# Fitting a minibinder to a YokE-like PH domain

The starting design is a helical minibinder of 86 residues, set against a YokE-like PH domain-containing protein from Actinomycetes.

Starting design: QLYPDNRTPEEELGEFLFRLLFRPVDRRARYLKRHGSKEERLRFIALMRRRARALPENNPNFSERSFEAHLEYLDDFEEAVEASSQ

Target: MSESELKRVLHPYLRKETVKVALSVYLGAGWRRAVLGVTERRVLLVKSAYWSVRDKGLLWADPLDEVALGGRPRELHMQGMYTGNTYVRVRRADGSTFRLNPRTNFMGGGDGTRRSVERLYASVENRF

Predicted structure:
């Protein structure tokens, strides 16, 4: 999925804001997909269809300054070949934490997963 | 619901085992999407649905959330197959 396709998944949930980062992620064991978006105001997670560019609903959206990222992933590997459970940890405004698995399945013509994760960590400054 | 970060050792093991199951399925699905006929893709989906219905009985470490995700993945695959002109 290209960056423009990822932004299309986010678009219905934006409120006069510009997407700075759009990152394709997998949830749980990898059977479900979502798009993590960062704007100048918020962080959003939108469920997506696995095989198409179709949003399946907003999972959550929180003010940017109330979301934190866990420590950096040690390394990003395709499809979790890295058995160390490489993932991005996110703490929401309500204090709950989640695991998101960024994968490169849709990166054939867009930003690499590494670059998108780097931009995520540059755009969300809080750490936990 | 999302997949929380804090999980029991049993939940972690179940997710690890389910990831081992997922990779071959996803690899085969991607192969069939590129090279398979519509009939081959639909047959694969039906086979995987039958397997998914058997998983809870044969794999007590797997969560219900993982089985639901597995079925949703197959529904999304079928949706993509039905939208295809091939």
């Amino acid at each position: 999925m290209s960056e423009s396709e990822l932004k299309r998944v986010l678009h219905p949930y934006l409120r006069k804001e510009t997407v700075k980062v759009a990152l394709s992620v997998y949830l749980g064991a990898g059977w479900r997909r979502a798009v993590l978006g960062v704007t100048e105001r918020r962080v959003l997670l939108v469920k997506s269809a696995y095989w198409s560019v179709r949003d399946k609903g907003l999972l959550w959206a929180d003010p940017l300054d109330e979301v934190a990222l866990g420590g950096r992933p040690r390394e990003l590997h395709m499809q979790g070949m890295y058995t160390g459970n490489t993932y991005v940890r996110v703490r929401r405004a309500d204090g709950s934490t989640f695991r998101l698995n960024p994968r490169t399945n849709f990166m054939g013509g867009g930003d690499g997963t590494r670059r998108s994760v780097e931009r995520l960590y540059a755009s969300v400054e809080n750490r936990f | 619901q999302l997949y929380p970060d804090n999980r029991t050792p049993e939940e972690e093991l179940g997710e690890f085992l389910f990831r081992l199951l997922f990779r071959p399925v996803d690899r085969r699905a991607r192969y069939l999407k590129r090279h398979g006929s519509k009939e081959e893709r639909l047959r694969f989906i039906a086979l995987m649905r039958r397997r998914a219905r058997a998983l809870p009985e044969n794999n007590p470490n797997f969560s219900e959330r993982s089985f639901e995700a597995h079925l949703e993945y197959l529904d999304d695959f079928e949706e993509a197959v039905e939208a295809s002109s091939q």

The binder's opening loop lies along the target strand carrying Thr97, Phe98 and Arg99. Helices 1 and 3 gather around target Trp31, Tyr50 and Trp51, while acidic side chains on helix 3 meet target Arg32, Lys47, Arg54 and Lys56.

All structures and outcomes here are computed estimates of how good the interface is, untested by experiment. Each round edits the parent sequence, meaning the best design so far. Residues belong to the binder unless marked as the target's.

## Round 1

Problem: How does D5E + M48L + N61F compare with the starting design?

Solution: It ranks far worse and is dropped. Loop residue Asp5 forms salt bridges with target Arg89 and Arg99 and a backbone hydrogen bond with target Thr97, whereas Met48 and Asn61 make no lasting contact. The variant has no reliable placement. Longer glutamate may fit the strand poorly, but the other edits could also be responsible.

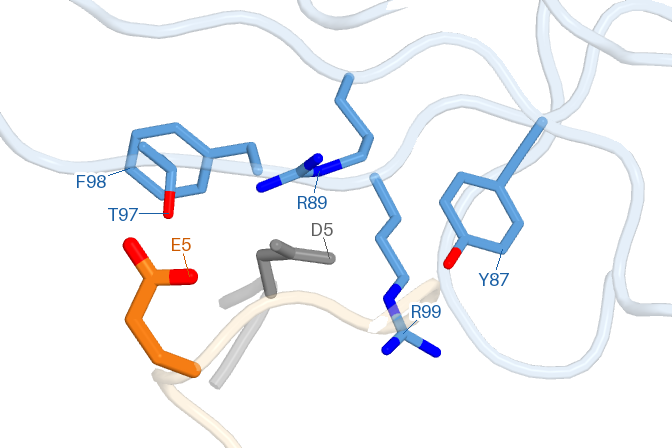
Close-up of D5E, with the old side chain gray, the new one orange and target residues, including Arg89, Thr97 and Arg99, blue. Here and below, any dashes link polar atoms that lie close in one sampled model; some don't hold up in repeat predictions, and the text doesn't count them.

## Round 2

Problem: What does L2E + R65F + H70V do?

Solution: It ranks better and becomes the parent sequence. Leu2 rests against target Leu59, Trp60 and Phe98; Glu2 instead pairs with target Arg32. On helix 3, Arg65 only grazes that arginine, while Phe65 covers target Gly28 and Ala29. Val70 keeps histidine's contact with target Trp31. Improved charge matching and new packing plausibly help, though no edit is isolated.

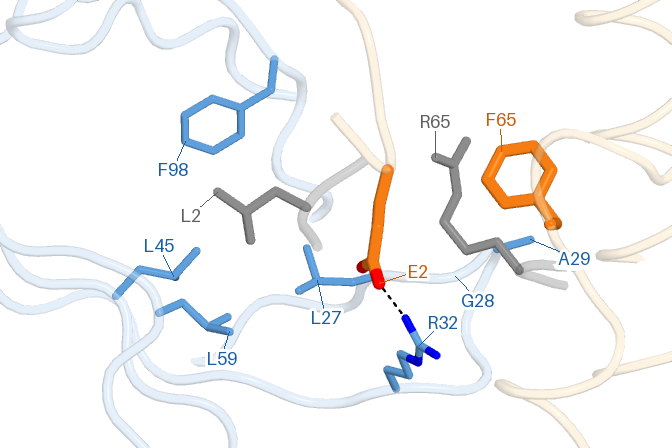
L2E and R65F, shown with target Gly28, Ala29, Arg32, Leu59 and Phe98.

## Round 3

Problem: Where does D5E + F16R + F22G leave predicted affinity?

Solution: Predicted affinity is lower, so the parent sequence stays. Glu5 loses aspartate's salt bridge to target Arg89. On helix 1, Arg16 gives up phenylalanine's packing against target Met78 and Met81, and Gly22 cannot replace a ring that touches target Gly30, Trp31 and Tyr50. The binder shifts, and Glu2 and Tyr3 lose contacts too. Several losses probably add up.

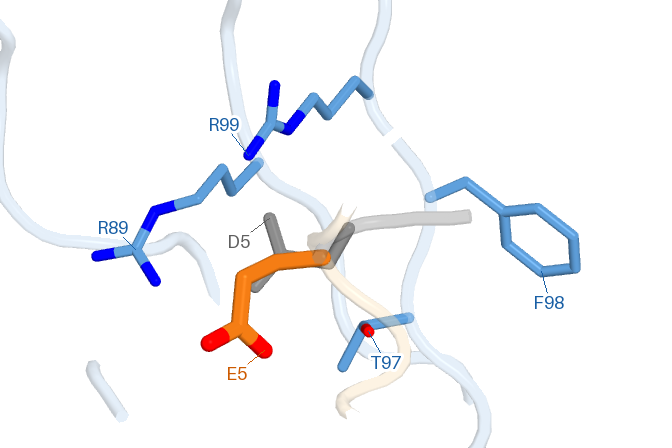
D5E, shown with target Arg89, Thr97, Phe98 and Arg99.

## Round 4

Problem: How does E2F + R23Y fare?

Solution: The pair ranks far worse, and no dependable complex emerges. Phenylalanine cannot keep Glu2's salt bridge to target Arg32, and tyrosine replaces helix 1's Arg23, which leans on target Phe106. The starting design docks with leucine at position 2, so lost charge there seems an incomplete explanation.

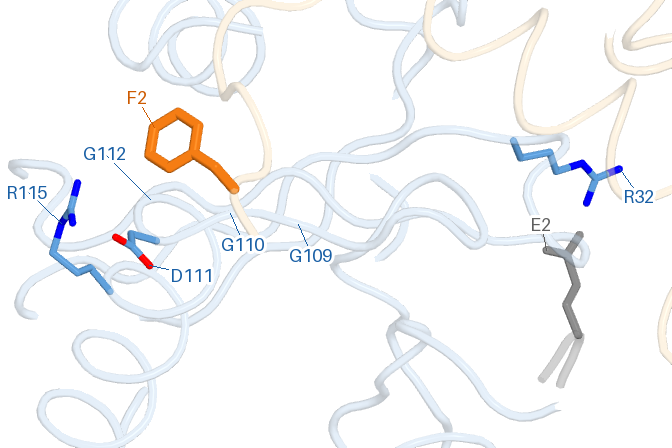
E2F, shown with target Arg32, Asp111 and Arg115.

## Round 5

Problem: What follows from Y3S + F16D + D76T?

Solution: Predicted affinity is far lower, with the binder's position uncertain. In the parent sequence, Tyr3 touches target Leu27 and Gly28, Phe16 meets target Met78 and Met81, and Asp76 bonds to target Lys56 and the backbone of target Tyr50. Removing both rings and that charge probably weakens separate parts of the interface together.

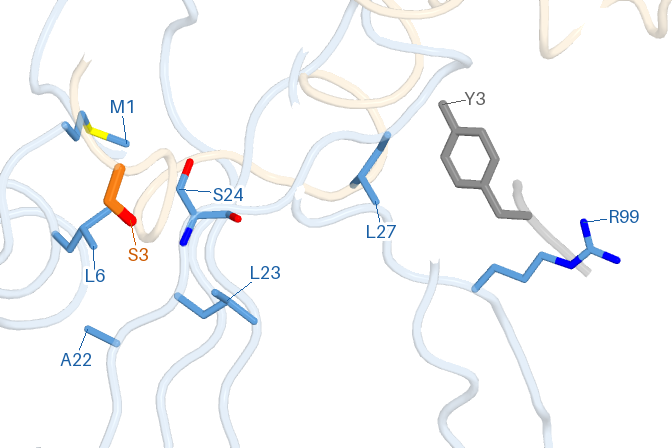
Y3S, shown with target Ser24, Leu27 and Arg99.

## Round 6

Problem: How does D5N + R19K + Y73A rank?

Solution: It ranks far worse and finds no convincing fit. Asn5 lacks the charge that pairs with target Arg89, and Lys19 alters a side chain lying against target Ala29 and Phe106. Ala73 removes a helix 3 ring spanning target Trp31, Tyr50 and Trp51. That loss looks costly, but its share is unknown.

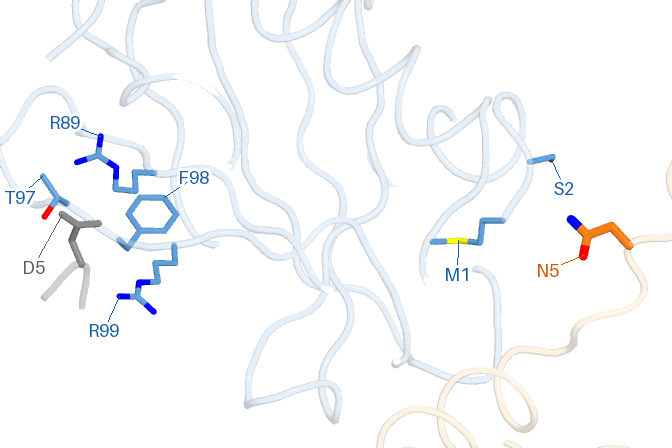
D5N, shown with target Arg89, Thr97 and Arg99.

## Round 7

Problem: What is the effect of R30E alone?

Solution: Predicted affinity is far lower. Arg30, on helix 1, hydrogen-bonds to target Tyr50 and lies against target Trp51; with glutamate, the binder cannot be placed reliably. A long cationic side chain suits an aromatic surface, whereas a shorter acid may cover it poorly and repel the binder's nearby Asp26.

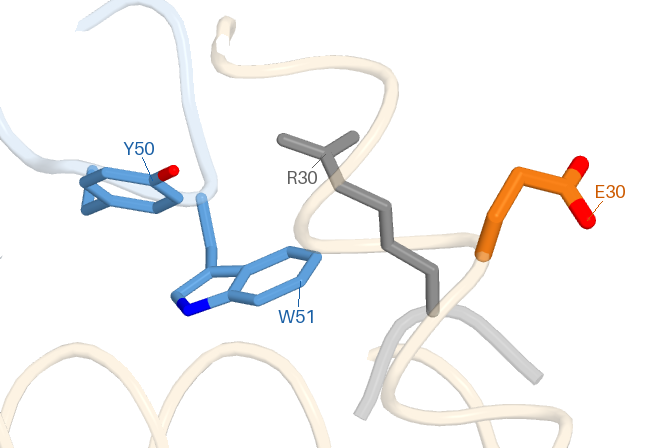
R30E, shown with target Tyr50 and Trp51.

## Round 8

Problem: How does F18Q + F22H + F77L compare with the parent sequence?

Solution: It ranks far worse, with no trustworthy docking. Phe18 and Phe22 both touch target Trp31, and Phe77 on helix 3 touches target Trp51. More polar or smaller replacements may loosen the packing around these tryptophans, but this round cannot say which edit matters.

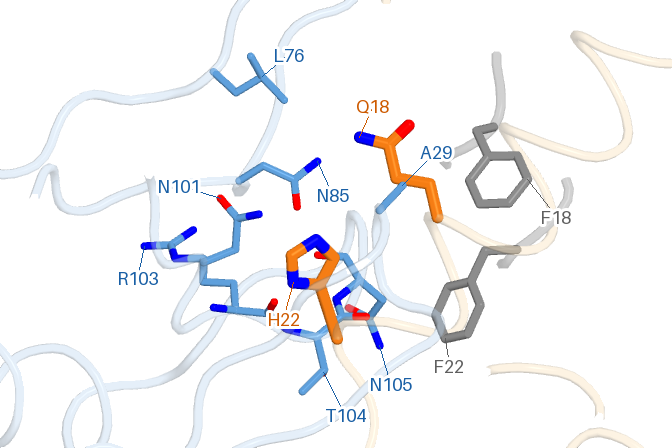
F22H and F18Q, shown with target Ala29, Leu76, Asn101 and Thr104.

## Round 9

Problem: What happens with R19Y + A29D + R30M?

Solution: Predicted affinity is far lower, and the complex is unresolved. Arg19 normally contacts target Ala29 and Phe106, while the binder's Ala29 and Arg30 flank target Trp51. Pressing aspartate against that ring is plausibly unfavorable, although either arginine replacement could contribute.

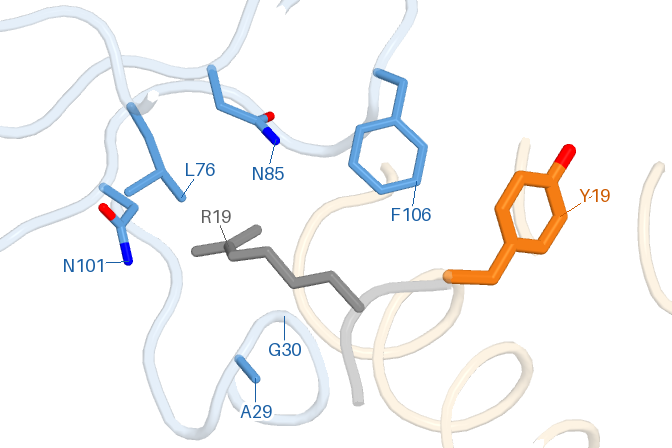
R19Y, shown with target Ala29, Leu76, Asn101 and Phe106.

## Round 10

Problem: Where does E15K + E72R rank?

Solution: This double charge reversal ranks far worse and yields no settled arrangement. Glu15 touches target Ala29, and Glu72 on helix 3 forms salt bridges with target Arg32 and Lys47. Arg72 would likely turn attraction into repulsion, though Lys15 may share the blame.

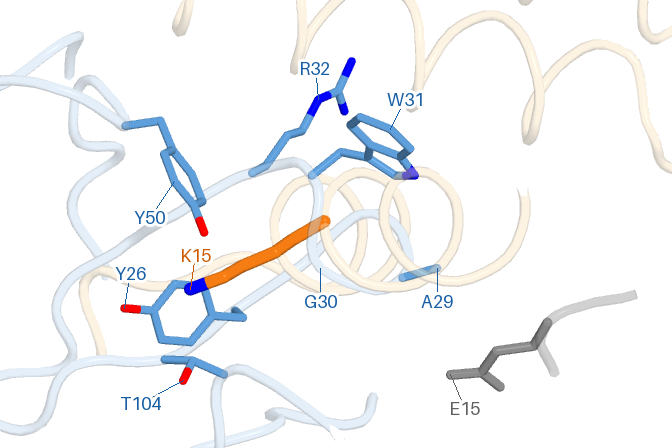
E15K, shown with target Ala29, Trp31 and Arg32.

## Round 11

Problem: What does F18A + D26H do to predicted affinity?

Solution: Predicted affinity is higher, and both helix 1 edits carry forward. Phe18's packing against target Ala29 and Trp31 gives way to a hydrogen bond from Ala18's backbone to that tryptophan, which Leu21 now touches too. His26 trades aspartate's hydrogen bond to target Tyr50 for packing against target Tyr50 and Trp51. Arg30 loses its bond to that tyrosine, while Asp76 gains packing there. The smaller alanine may let the helix settle while histidine adds ring contact.

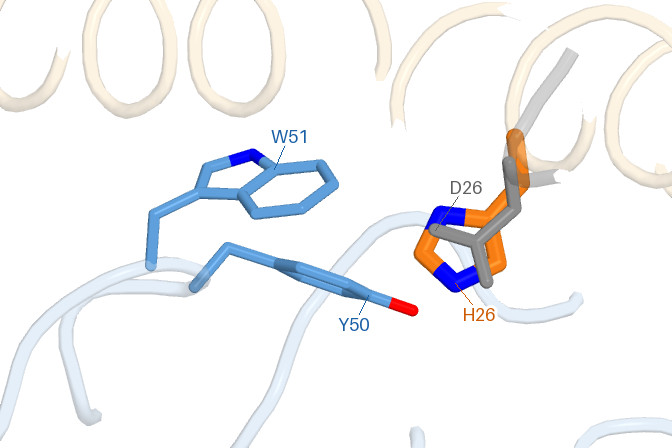
D26H, shown with target Tyr50 and Trp51.

## Round 12

Problem: How does G14A + F22H + L71M fare?

Solution: It ranks better and becomes the parent sequence. His22 retains phenylalanine's packing against target Gly30 and Trp31, reaches target Thr104, and adds hydrogen bonds to target Tyr50 and the backbone of target Gly30. A polar ring seems well suited here, which suggests F22H alone does not explain round 8. Positions 14 and 71 stay off the interface but could help through the fold.

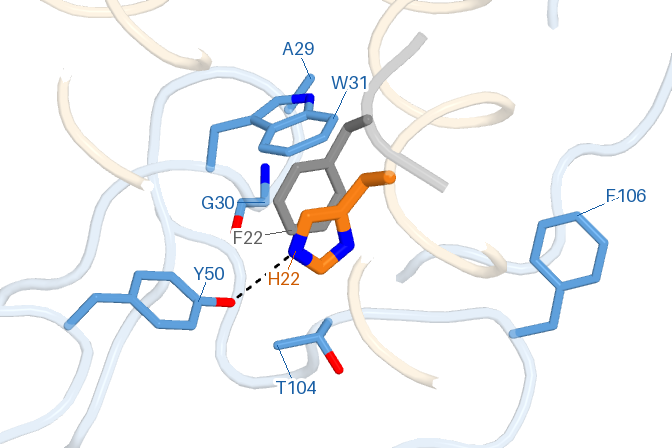
F22H, shown with target Gly30, Trp31, Tyr50 and Thr104.

## Round 13

Problem: What does F77L do by itself?

Solution: It ranks far worse and is discarded. Phe77 rests against target Trp51, and the leucine variant has no reliable placement. Leucine is also hydrophobic, so the ring's size or flat shape probably matters. This edit might have been enough to cause round 8's result.

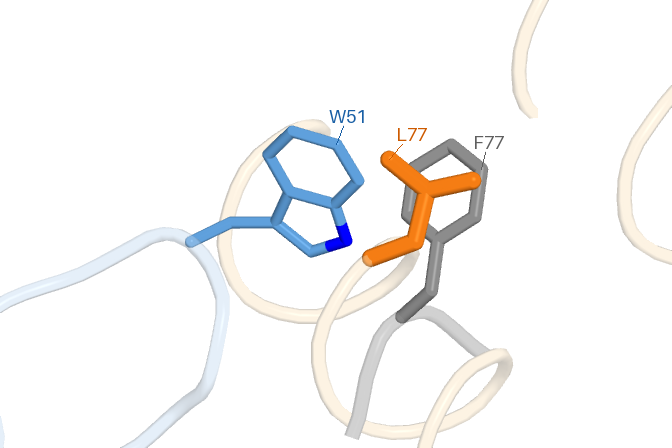
F77L, shown with target Trp51.

## Round 14

Problem: How does A18Y affect the design?

Solution: Predicted affinity is far lower, with no credible complex. Ala18's backbone hydrogen-bonds to target Trp31, and tyrosine may crowd that close approach. Earlier designs accommodate phenylalanine here, so the trouble may lie in the added hydroxyl or the since-edited surroundings.

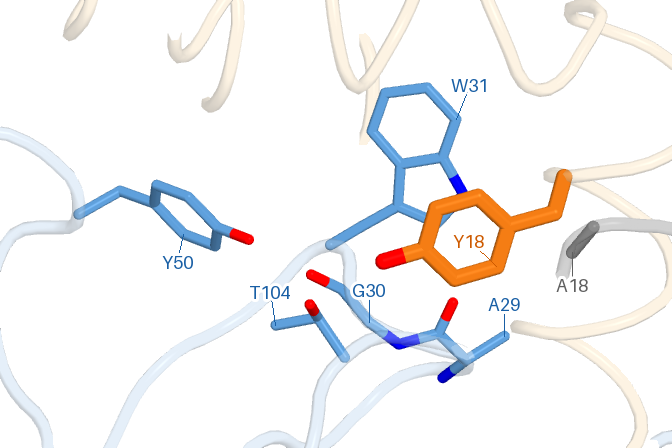
A18Y, shown with target Ala29, Gly30 and Trp31.

## Round 15

Problem: Where does S66Y rank?

Solution: It ranks better and joins the parent sequence. Neither serine nor tyrosine at this helix 3 position keeps contact with the target. Elsewhere, Glu15 gains packing with target Met78, Phe16 with target Gln79 and Arg19 with target Leu76, while Ala69 leaves target Trp31. The effect appears indirect, and the contacts do not reveal its cause.

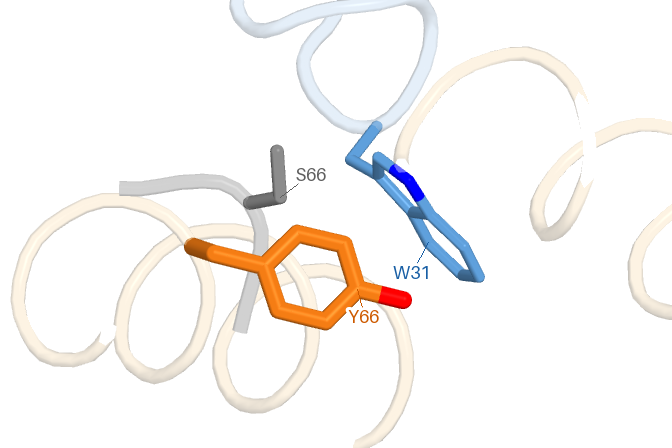
S66Y, shown with target Trp31.

## Round 16

Problem: What comes of P4E?

Solution: Predicted affinity is far lower, and the docking becomes uncertain. Pro4 only brushes target Thr97 and Phe98, so its contacts explain little. Proline's rigidity may hold the loop so that Asp5 can pair with the target strand.

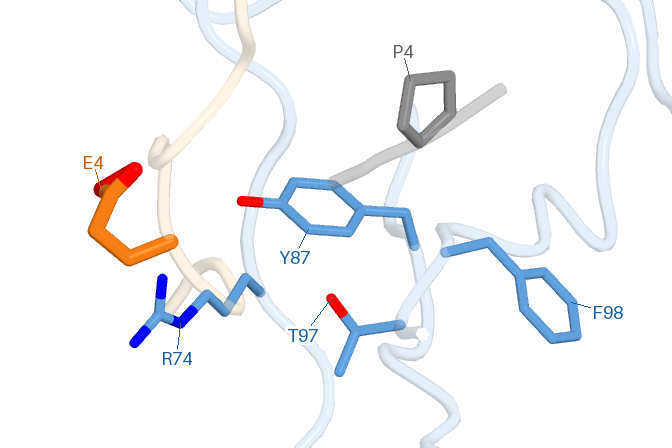
P4E, shown with target Arg74, Tyr87, Thr97 and Phe98.

## Round 17

Problem: How does A69F compare with the parent sequence?

Solution: It ranks far worse, without a dependable fit. Ala69 sits against target Arg32, one helical turn from Glu72, which pairs with the same arginine. There is probably too little room for a phenyl ring.

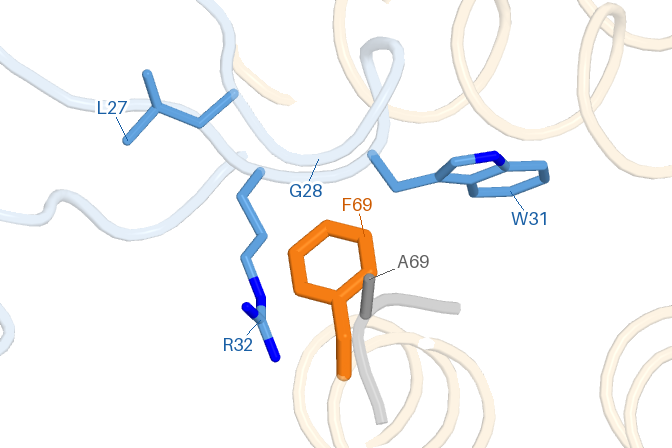
A69F, shown with target Leu27, Gly28, Trp31 and Arg32.

## Round 18

Problem: What does F77L do now that Tyr66 is present?

Solution: Predicted affinity is again far lower. Replacing the ring that meets target Trp51 once more leaves the binder's position unresolved, strengthening the inference that leucine cannot supply the packing needed here.

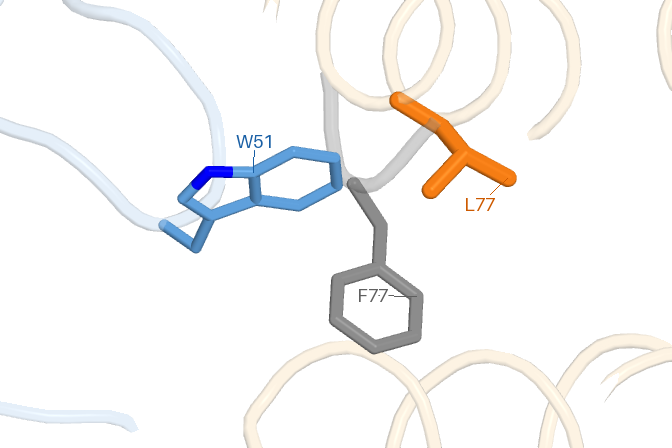
F77L, shown with target Trp51.

## Round 19

Problem: How does E72R + A80K rank?

Solution: It ranks far worse, gives no convincing complex and is dropped. Glu72 pairs with target Arg32 and Lys47, while Ala80 scarcely reaches target Trp51. Both edits make helix 3 more positive beside a basic surface. Repulsion would fit round 10 too, although E72R is never tested alone.

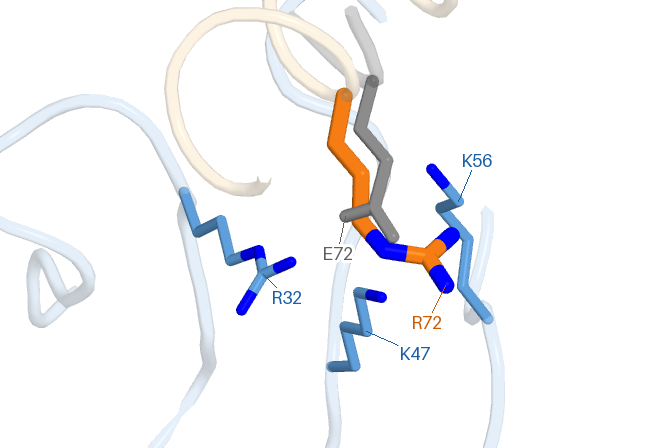
E72R, shown with target Arg32, Lys47 and Lys56.

## What the target wants

The best design comes from round 15 and ranks far better than the start. It carries L2E + G14A + F18A + F22H + D26H + R65F + S66Y + H70V + L71M, and its interface is predicted with confidence.

Final design: QEYPDNRTPEEELAEFLARLLHRPVHRRARYLKRHGSKEERLRFIALMRRRARALPENNPNFSEFYFEAVMEYLDDFEEAVEASSQ

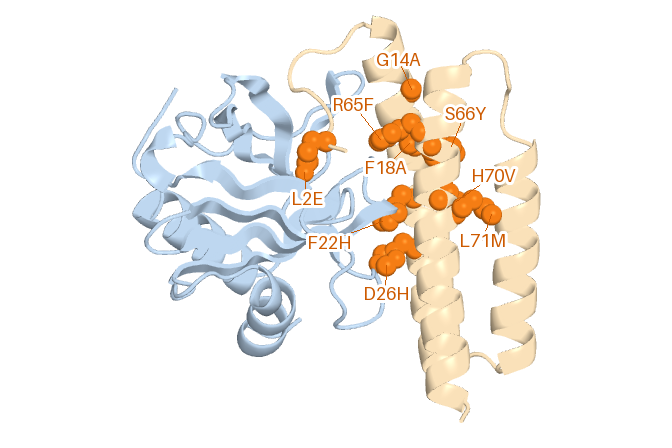
The whole final complex, with the target pale blue, the binder pale orange and side chains that differ from the start as orange spheres.

The predictions favor close packing around target Trp31, Tyr50 and Trp51. The binder supplies rings at His22, His26, Tyr73 and Phe77, with His22 also hydrogen-bonding. Aliphatic Leu21, Val25, Ala29 and Val70 and the long side chains of Arg30 and Lys33 complete the cover. Nearby, Phe16 meets target Met78 and Phe65 meets target Gly28.

They also favor acids facing the target's basic residues: Glu72, Asp76 and Glu79 along helix 3, and Asp5 and Glu12 beside target Arg99. Glu2 ends up against target Leu27 and Phe98, so its earlier salt bridge appears dispensable.

Single edits give the clearest guidance on what to avoid: glutamate at binder positions 4 or 30, tyrosine at 18, phenylalanine at 69 and leucine at 77. Combined edits argue less directly against replacing Asp5, stripping the rings from positions 16, 22 or 73, or making position 72 positive. Overall, the predictions favor a binder that keeps its loop proline, stays small at 18 and 69, and offers rings to the target's aromatic patch and acids to its basic edge.